Nanobody designs against a Ferrimonas carbohydrate binding domain

The surface this nanobody covers is made mostly of loops, with some help from neighbouring strands, and it mixes exposed aromatic and aliphatic side chains with charged ones. It belongs to a carbohydrate binding domain-containing protein from Ferrimonas, of which the sequence here may be a single domain. All structures and binding outcomes below are computed predictions, and none was measured in an assay.

Target: MPSGWSTSSFNQGGVEYGWSQARKTVSIHIDPQSPNDARWQQRVVVNPNTRYRLSGWIRVQKTTPTIDLLDVGANLSVLESLPELGSFTHTEPMLGSQGWRYRQVTFDTGERTWITIALRLGMYAGQTTGSAWFRSVQLTELE

Starting nanobody: EVQLVESGGGLVQAGGSLRLSCVASGITVSEHNMAWYRQPPGNERDWVATILAGLTLYADSVKGRFTVSRDNAKNTLYLQMNSLEPEDTATYYCWDDLNVIWGQGTLVTVSS

The predicted pose of the binder on its target:
Amino acid sequence: MPSGWSTSSFNQGGVEYGWSQARKTVSIHIDPQSPNDARWQQRVVVNPNTRYRLSGWIRVQKTTPTIDLLDVGANLSVLESLPELGSFTHTEPMLGSQGWRYRQVTFDTGERTWITIALRLGMYAGQTTGSAWFRSVQLTELE
Amino acid sequence: EVQLVESGGGLVQAGGSLRLSCVASGITVSEHNMAWYRQPPGNERDWVATILAGLTLYADSVKGRFTVSRDNAKNTLYLQMNSLEPEDTATYYCWDDLNVIWGQGTLVTVSS
């Protein structure tokens, strides 16, 4: 398990979390018979009242949502609802089978001095099956 | 300690309405993505509705009949259920995405 990261899932079971130190890649595999909303997550320190970008590369294989909802799929997200944004704090979701794609989302921290970032397959109430891989995840302070 | 406490369930005739409440402590509901789920007798939990900053989402089976909202001053999440059908009979739970935690649930029974 990569240092500083933990896992969490909506349902118990049916999820295989992977880490390749050689490839610096984390993964989520959700059994087709056991849909889930699953994630790797990490609490990170941030500066308050500061704009950030969460970015990384995502690859997916046979990723299928169990319901037809927007925002369900493989993504990078901030788990907290940030009160002044009025917008999504997650990247555009990836579904189906796609090679490595760059994804990013920007947000303002408000008064928070820490946030929880996530590498996620699923979203909110949307459960999925299939596989996702994540690499080169960065949190970048912007001006 | 994070706690979610649902209430407002009961017996109602088909076509009726109920309003469920979920009082939260240990979190500020406006800062969390939260949801309602339901578990029909003998079945798995099904998603009902989700509320996040500036957006609400609904399962197709309840869209147009149910409305999720919150009252930040009371730190409470609501589910307004209208035009209830017997198929809506279930124990209803509120859920906090960040902490992955459920309340104890409140039972809704819709009679024919």

Residues are numbered sequentially along each chain, without an antibody numbering scheme. Each design was made from the best one so far, called the parent.

Design 1. Asp97 in the nanobody's CDR3 was changed to Asn. The aspartate had formed salt bridges with target Arg39 and Arg120 and a backbone hydrogen bond to Arg39, while lying near the like charge of target Asp37. Predicted affinity decreased sharply, and the starting design remained the parent. The variant could not be placed on the target with confidence. Asn is about the size of Asp but neutral, so attraction to the arginines probably mattered more than any repulsion from Asp37.

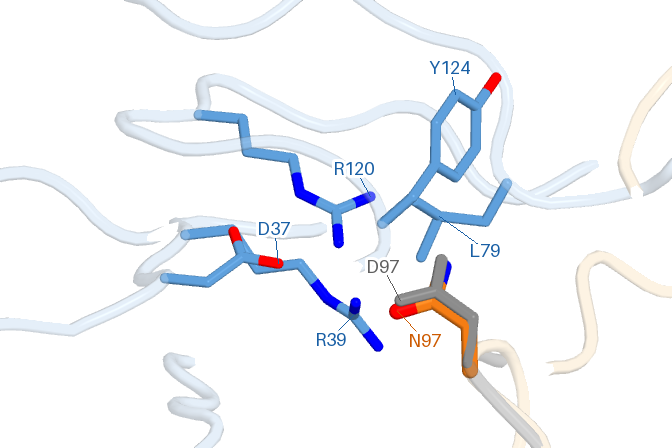
Asp97 to Asn, laid onto the parent's pose near target Asp37, Arg39 and Arg120, with the old side chain gray, the new one orange and the target's residues blue. These views use one predicted model apiece and draw its polar contacts as dashes; the text follows the consensus of the predictions, so the two can differ.

Design 2. This design combined Glu31 to Asp and His32 to Ser in CDR1 with Thr50 to Ile in CDR2. Glu31 had made a salt bridge with target Arg112 and a main-chain hydrogen bond with target Ser81. His32 had only grazed Ser81, and Thr50 had rested against target Tyr124. Predicted affinity increased, and all three replacements were carried forward. Asp31 kept the glutamate's interactions and also packed against Arg112, Ser32 stayed at the fringe, and Ile50 reached target Leu69 as well as Tyr124. A larger nonpolar side chain plausibly suited that hydrophobic patch, but the gain cannot be assigned to any one replacement.

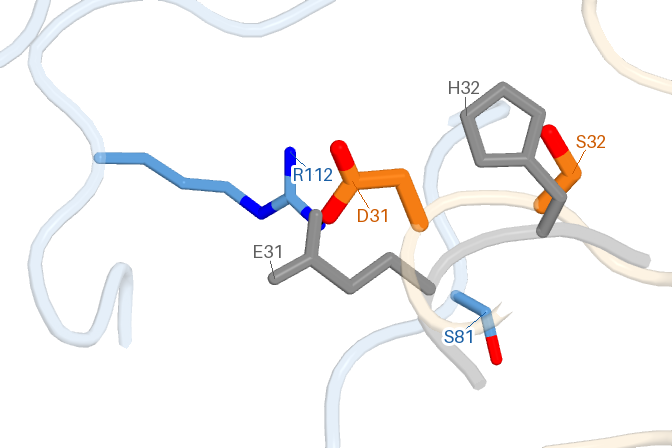
Glu31 to Asp and His32 to Ser, shown with target Ser81 and Arg112.

Design 3. The nanobody's Asp97, still paired with target Arg39 and Arg120, was replaced with Glu. This was expected to be a much weaker binder and was set aside. Glu97 kept the Arg120 salt bridge and the backbone bond to Arg39 and leaned on target Tyr124, but it lost the salt bridge to Arg39. Negative charge alone was apparently insufficient. The extra methylene probably put the carboxylate in a poorer position among the arginines and nearby Asp37.

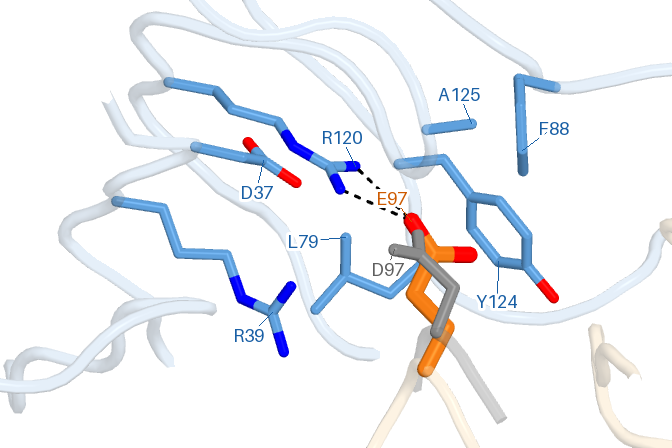
Asp97 to Glu among target Asp37, Arg39, Arg120 and Tyr124.

Design 4. In CDR1, Asp31 became Ser. The aspartate had lain against target Arg112 in a salt bridge, with its main chain bonded to that of target Ser81. Predicted affinity decreased, so the parent stood. Ser31 retained only a backbone hydrogen bond to Arg112. Packing gained elsewhere, including nanobody Tyr37 on target Phe10, apparently did not make up for the lost charge pair.

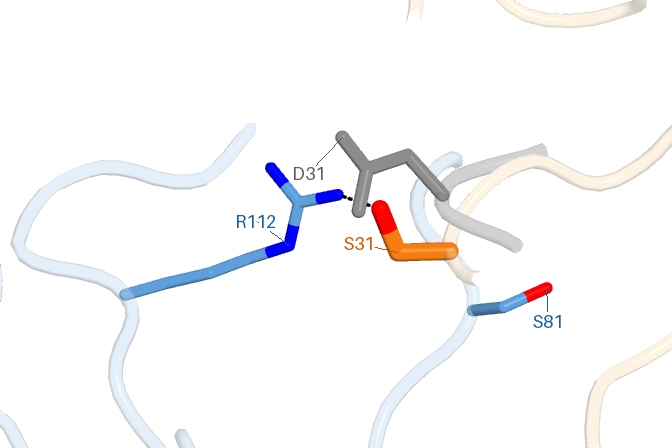
Asp31 to Ser beside target Ser81 and Arg112.

Design 5. Leu98 in CDR3, which packed against target Leu79 and Glu80 and made a backbone hydrogen bond to target Arg39, was changed to Val. The result was a large decrease in predicted affinity, and Leu was retained. Val98 touched the same residues, although elsewhere the nanobody's Asp31 lost its packing and salt bridge with target Arg112. A shorter side chain that branches at the beta carbon may have filled the site less well and shifted the binder, though the local contacts did not show this.

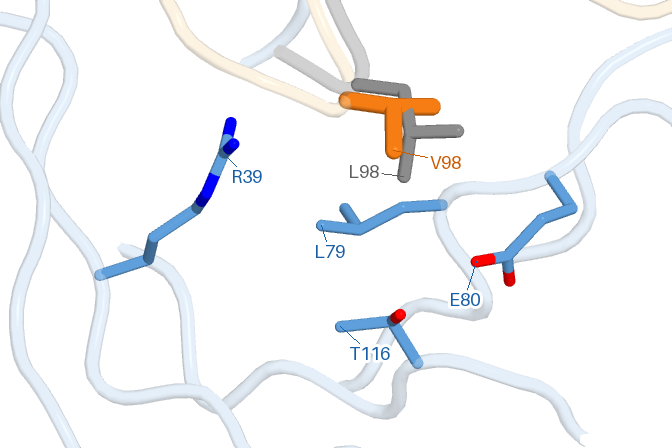
Leu98 to Val with target Arg39, Leu79 and Glu80.

Design 6. Asn33 to Lys altered a CDR1 residue that had hydrogen-bonded to target Ser81. The variant was expected to bind far more weakly than the parent and was dropped. No reliable bound arrangement emerged. A long, positively charged side chain was probably hard to accommodate where a compact neutral amide had met the target loop.

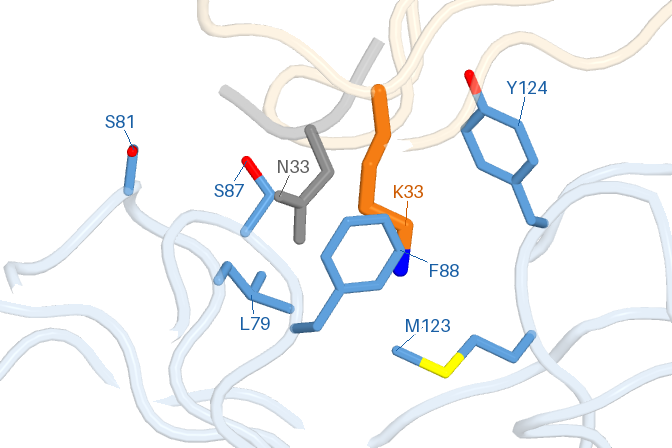
Asn33 to Lys near target Leu79, Ser81, Phe88 and Tyr124.

Design 7. Leu57 in CDR2, which had only brushed target Leu69, was replaced with Trp. Predicted affinity went down, leaving the parent unchanged. The indole packed against target Leu70 and Phe88, and nanobody Leu55 picked up a contact with target Gly86. These added contacts did not explain the decrease, and they showed that touching more of the target need not improve a prediction.

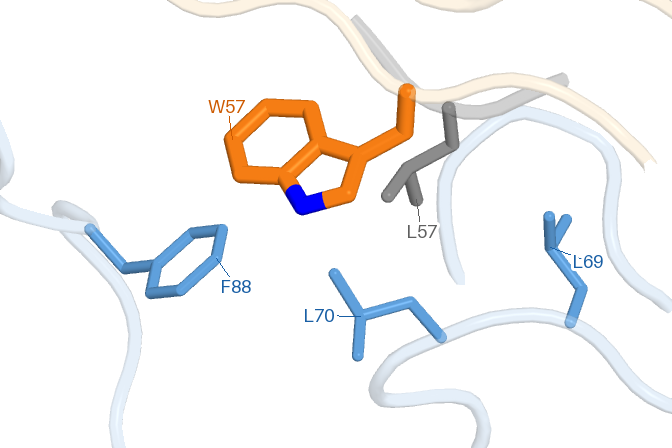
Leu57 to Trp next to target Leu69, Leu70 and Phe88.

Design 8. The nanobody's Leu98, seated against target Leu79 and Glu80, was exchanged for its isomer Ile. This design was expected to be a weaker binder and was not kept. Ile98 preserved that packing and the backbone bond to target Arg39, so the contacts offered no clear cause. Ile shares valine's beta branching, which may have suited the site poorly, while its extra carbon may explain why it cost less than Val.

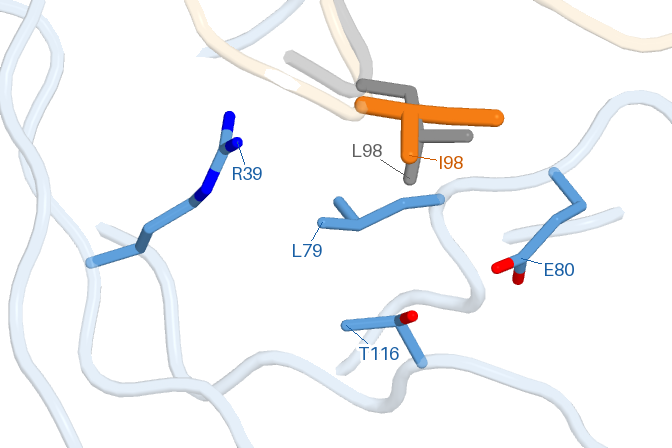
Leu98 to Ile with target Arg39, Leu79 and Glu80.

Design 9. Leu55 in CDR2 was changed to Gln. In the parent, this leucine had no consistent contact with the target. Predicted affinity increased, and the design became the new parent. Gln55 itself only skimmed target Phe88, but hydrogen bonds appeared elsewhere, from nanobody Trp47 to the backbone of target Asp68 and from the backbone of nanobody Ala53 to target Ser81. The benefit may have been indirect, with a polar residue better suited to an exposed position and letting the loop settle against the target.

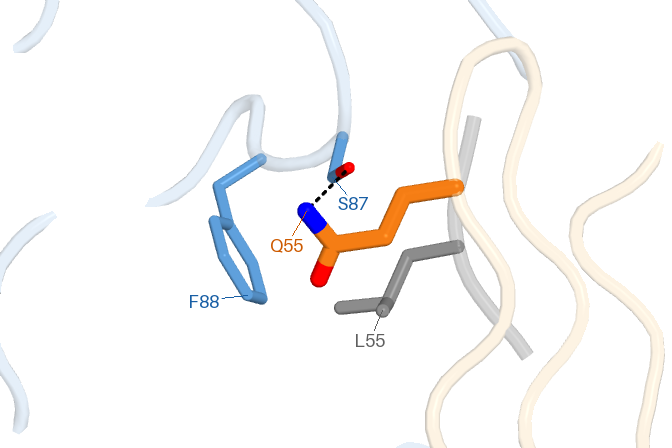
Leu55 to Gln near target Ser87 and Phe88.

Design 10. Leu98 to Ile was made on the parent that now carried Gln55. The leucine still lay against target Leu79 and Glu80, its backbone bonded to target Arg39. Predicted affinity decreased here too, and Leu stayed. Ile again had the same partners as Leu. The same result in both backgrounds supported the inference that the site was sensitive to side-chain shape.

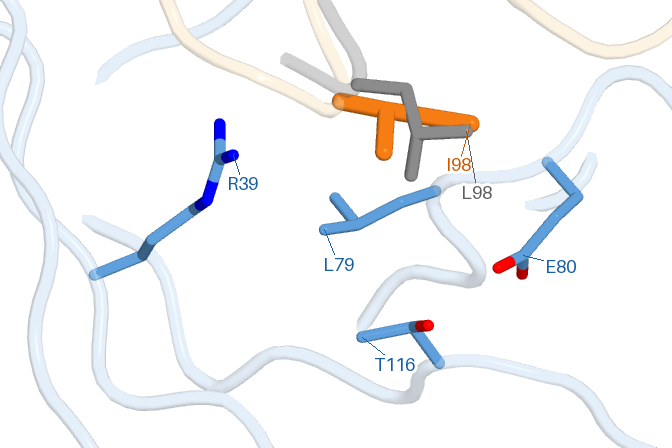
Leu98 to Ile in the Gln55 background, with target Arg39, Leu79 and Glu80.

Design 11. Asp97 in CDR3 was replaced with Leu. In this parent, the aspartate formed a salt bridge with target Arg120, bonded to target Arg39 through the backbone and packed on target Tyr124, still close to target Asp37. The variant was expected to be a far weaker binder and was discarded. Its position on the target was uncertain. Leu roughly resembles Asp in outline, but it would have left the arginines facing a hydrocarbon with no charge or hydrogen-bond acceptor.

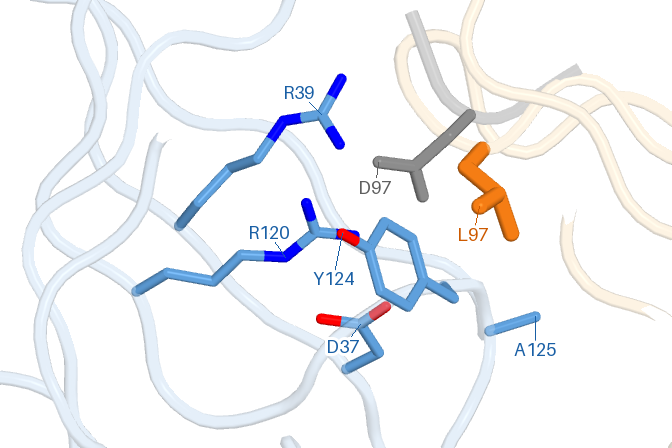
Asp97 to Leu, laid onto the parent's pose among target Asp37, Arg39, Arg120 and Tyr124.

Design 12. The same Asp97, the nanobody's salt-bridge partner for target Arg120, was changed to Met. Predicted affinity fell steeply, and the parent was retained. Again no dependable pose was found. Methionine's flexibility apparently could not substitute for the charge. Together with Asn, Glu and Leu, it suggested that the site needed both a carboxylate and a short side chain.

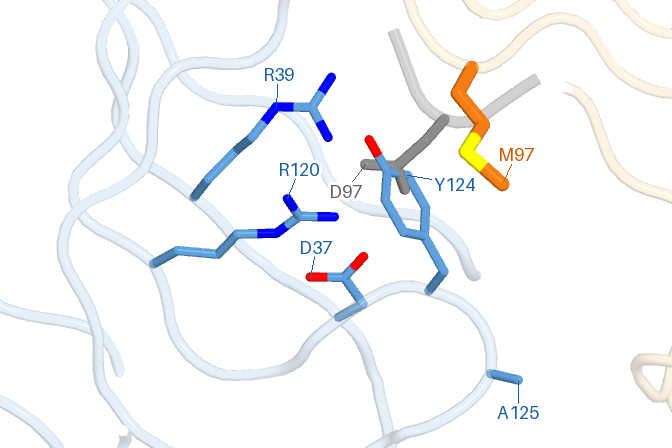
Asp97 to Met among target Asp37, Arg39, Arg120 and Tyr124.

Design 13. Asp31 to Gly removed the CDR1 side chain that formed a salt bridge with target Arg112, at a residue whose main chain bonded to target Ser81. A weaker binder was predicted, so Asp was kept. Gly31 held on to Ser81 and made a backbone bond to Arg112, but the salt bridge was gone. In the nanobody's framework, Tyr37 lost its hydrogen bonds to the backbone of target Tyr124 and Gly126, and Trp47 lost its bond to target Asp68, though both gained some packing. The missing charge was the likeliest cause, perhaps compounded by a looser loop.

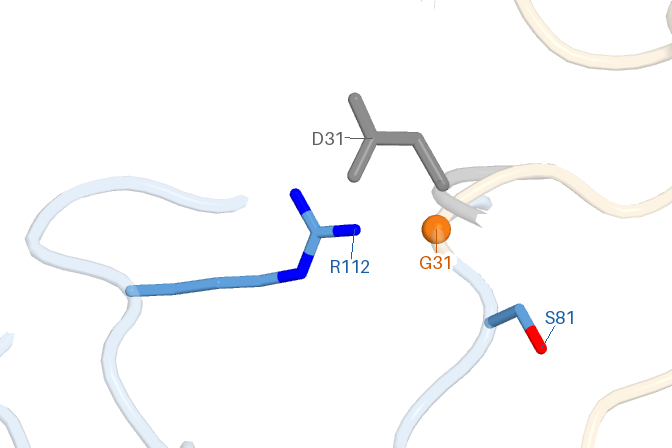
Asp31 to Gly beside target Ser81 and Arg112.

Design 14. Asp31 to Ser was tried in the Gln55 background, where the aspartate engaged target Arg112 by charge and target Ser81 through the main chain. Predicted affinity decreased, and the parent did not change. Ser31 made only glancing contact with either residue. As with Gly, a small neutral residue seemed unable to replace an acid facing the arginine.

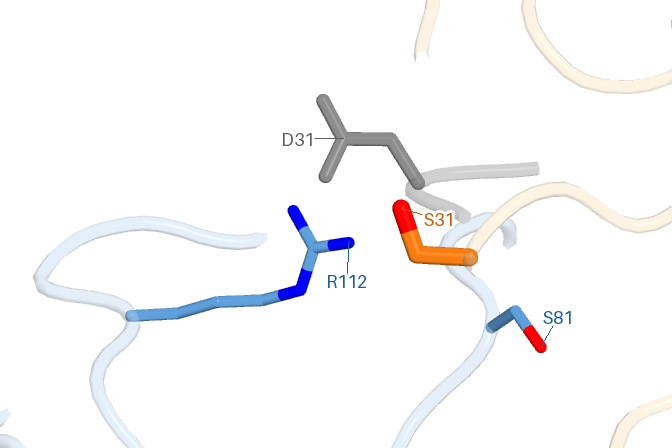
Asp31 to Ser in the Gln55 background, beside target Ser81 and Arg112.

Design 15. Phe was put in place of CDR3 Leu98, which had packed against target Leu79 and Glu80 and bonded through its backbone to target Arg39. This design was expected to be a much weaker binder and was not carried forward. It gave no trustworthy model of the complex. The rigid ring was probably too bulky, and with the Val and Ile results this pointed to a site that needed leucine's shape as well as its hydrophobicity.

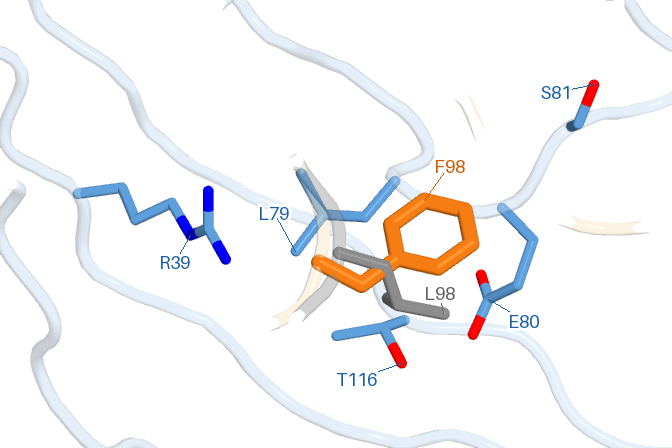
Leu98 to Phe, laid onto the parent's pose near target Arg39, Leu79, Glu80 and Ser81.

Design 16. Trp95 in CDR3, whose ring had packed against target Phe10 and Ala125, was replaced with Leu. Predicted affinity increased, and the replacement was kept. Leu95 touched both of those residues and target Tyr124 as well. Nanobody Val100 came into contact with Phe10 as nanobody Trp102 left it, while Trp47 gained packing on target Asp68 and Gln55 on target Phe88. The smaller hydrophobic side chain may have let the surfaces fit together more closely.

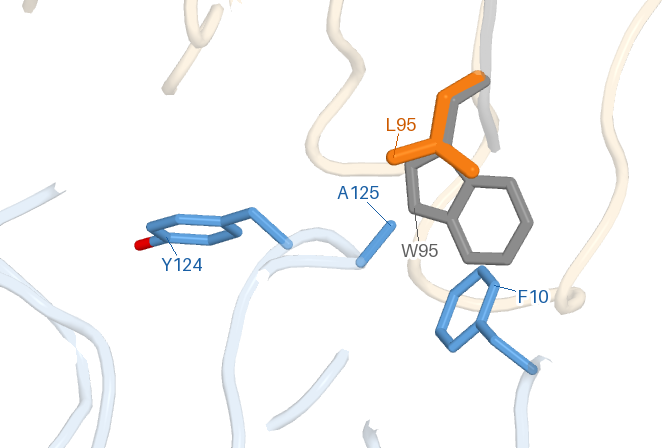
Trp95 to Leu with target Phe10, Tyr124 and Ala125.

Design 16 was the best overall. It carried Glu31 to Asp, His32 to Ser, Thr50 to Ile, Leu55 to Gln and Trp95 to Leu. Its interface was modelled with confidence, and it was expected to be a much stronger binder than the starting nanobody.

Final nanobody: EVQLVESGGGLVQAGGSLRLSCVASGITVSDSNMAWYRQPPGNERDWVAIILAGQTLYADSVKGRFTVSRDNAKNTLYLQMNSLEPEDTATYYCLDDLNVIWGQGTLVTVSS

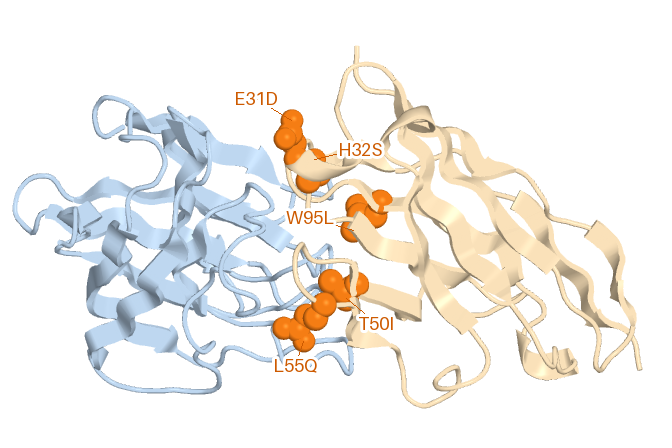
The whole final complex, with the target pale blue, the nanobody pale orange and the side chains that differ from the start as orange spheres.

For this target, the predictions favor acidic residues opposite its arginines. Nanobody position 97, facing target Arg39 and Arg120, accepted only Asp among the residues tried. Position 31 did better with an acid facing target Arg112 than with Ser or Gly. Between these charged sites, the models favor Leu98 against target Leu79 and Glu80, and the compact, neutral Asn33 at target Ser81.

Around target Phe10, Leu69, Phe88, Tyr124 and Ala125, the predictions favor moderately sized hydrophobic side chains: Leu95, Leu52, Leu57 and Ile50, although Leu52 was never varied and Ile50 was tested only alongside other replacements. Framework Tyr37 and Trp47, also never varied, add packing and hydrogen bonds to the target's backbone, and the peripheral position 55 did better with polar Gln than with Leu. The predictions argue against neutralizing either acid, lengthening Asp97, placing Lys at 33, using beta-branched or aromatic residues at 98, and putting the bulk of Trp at 57 or 95.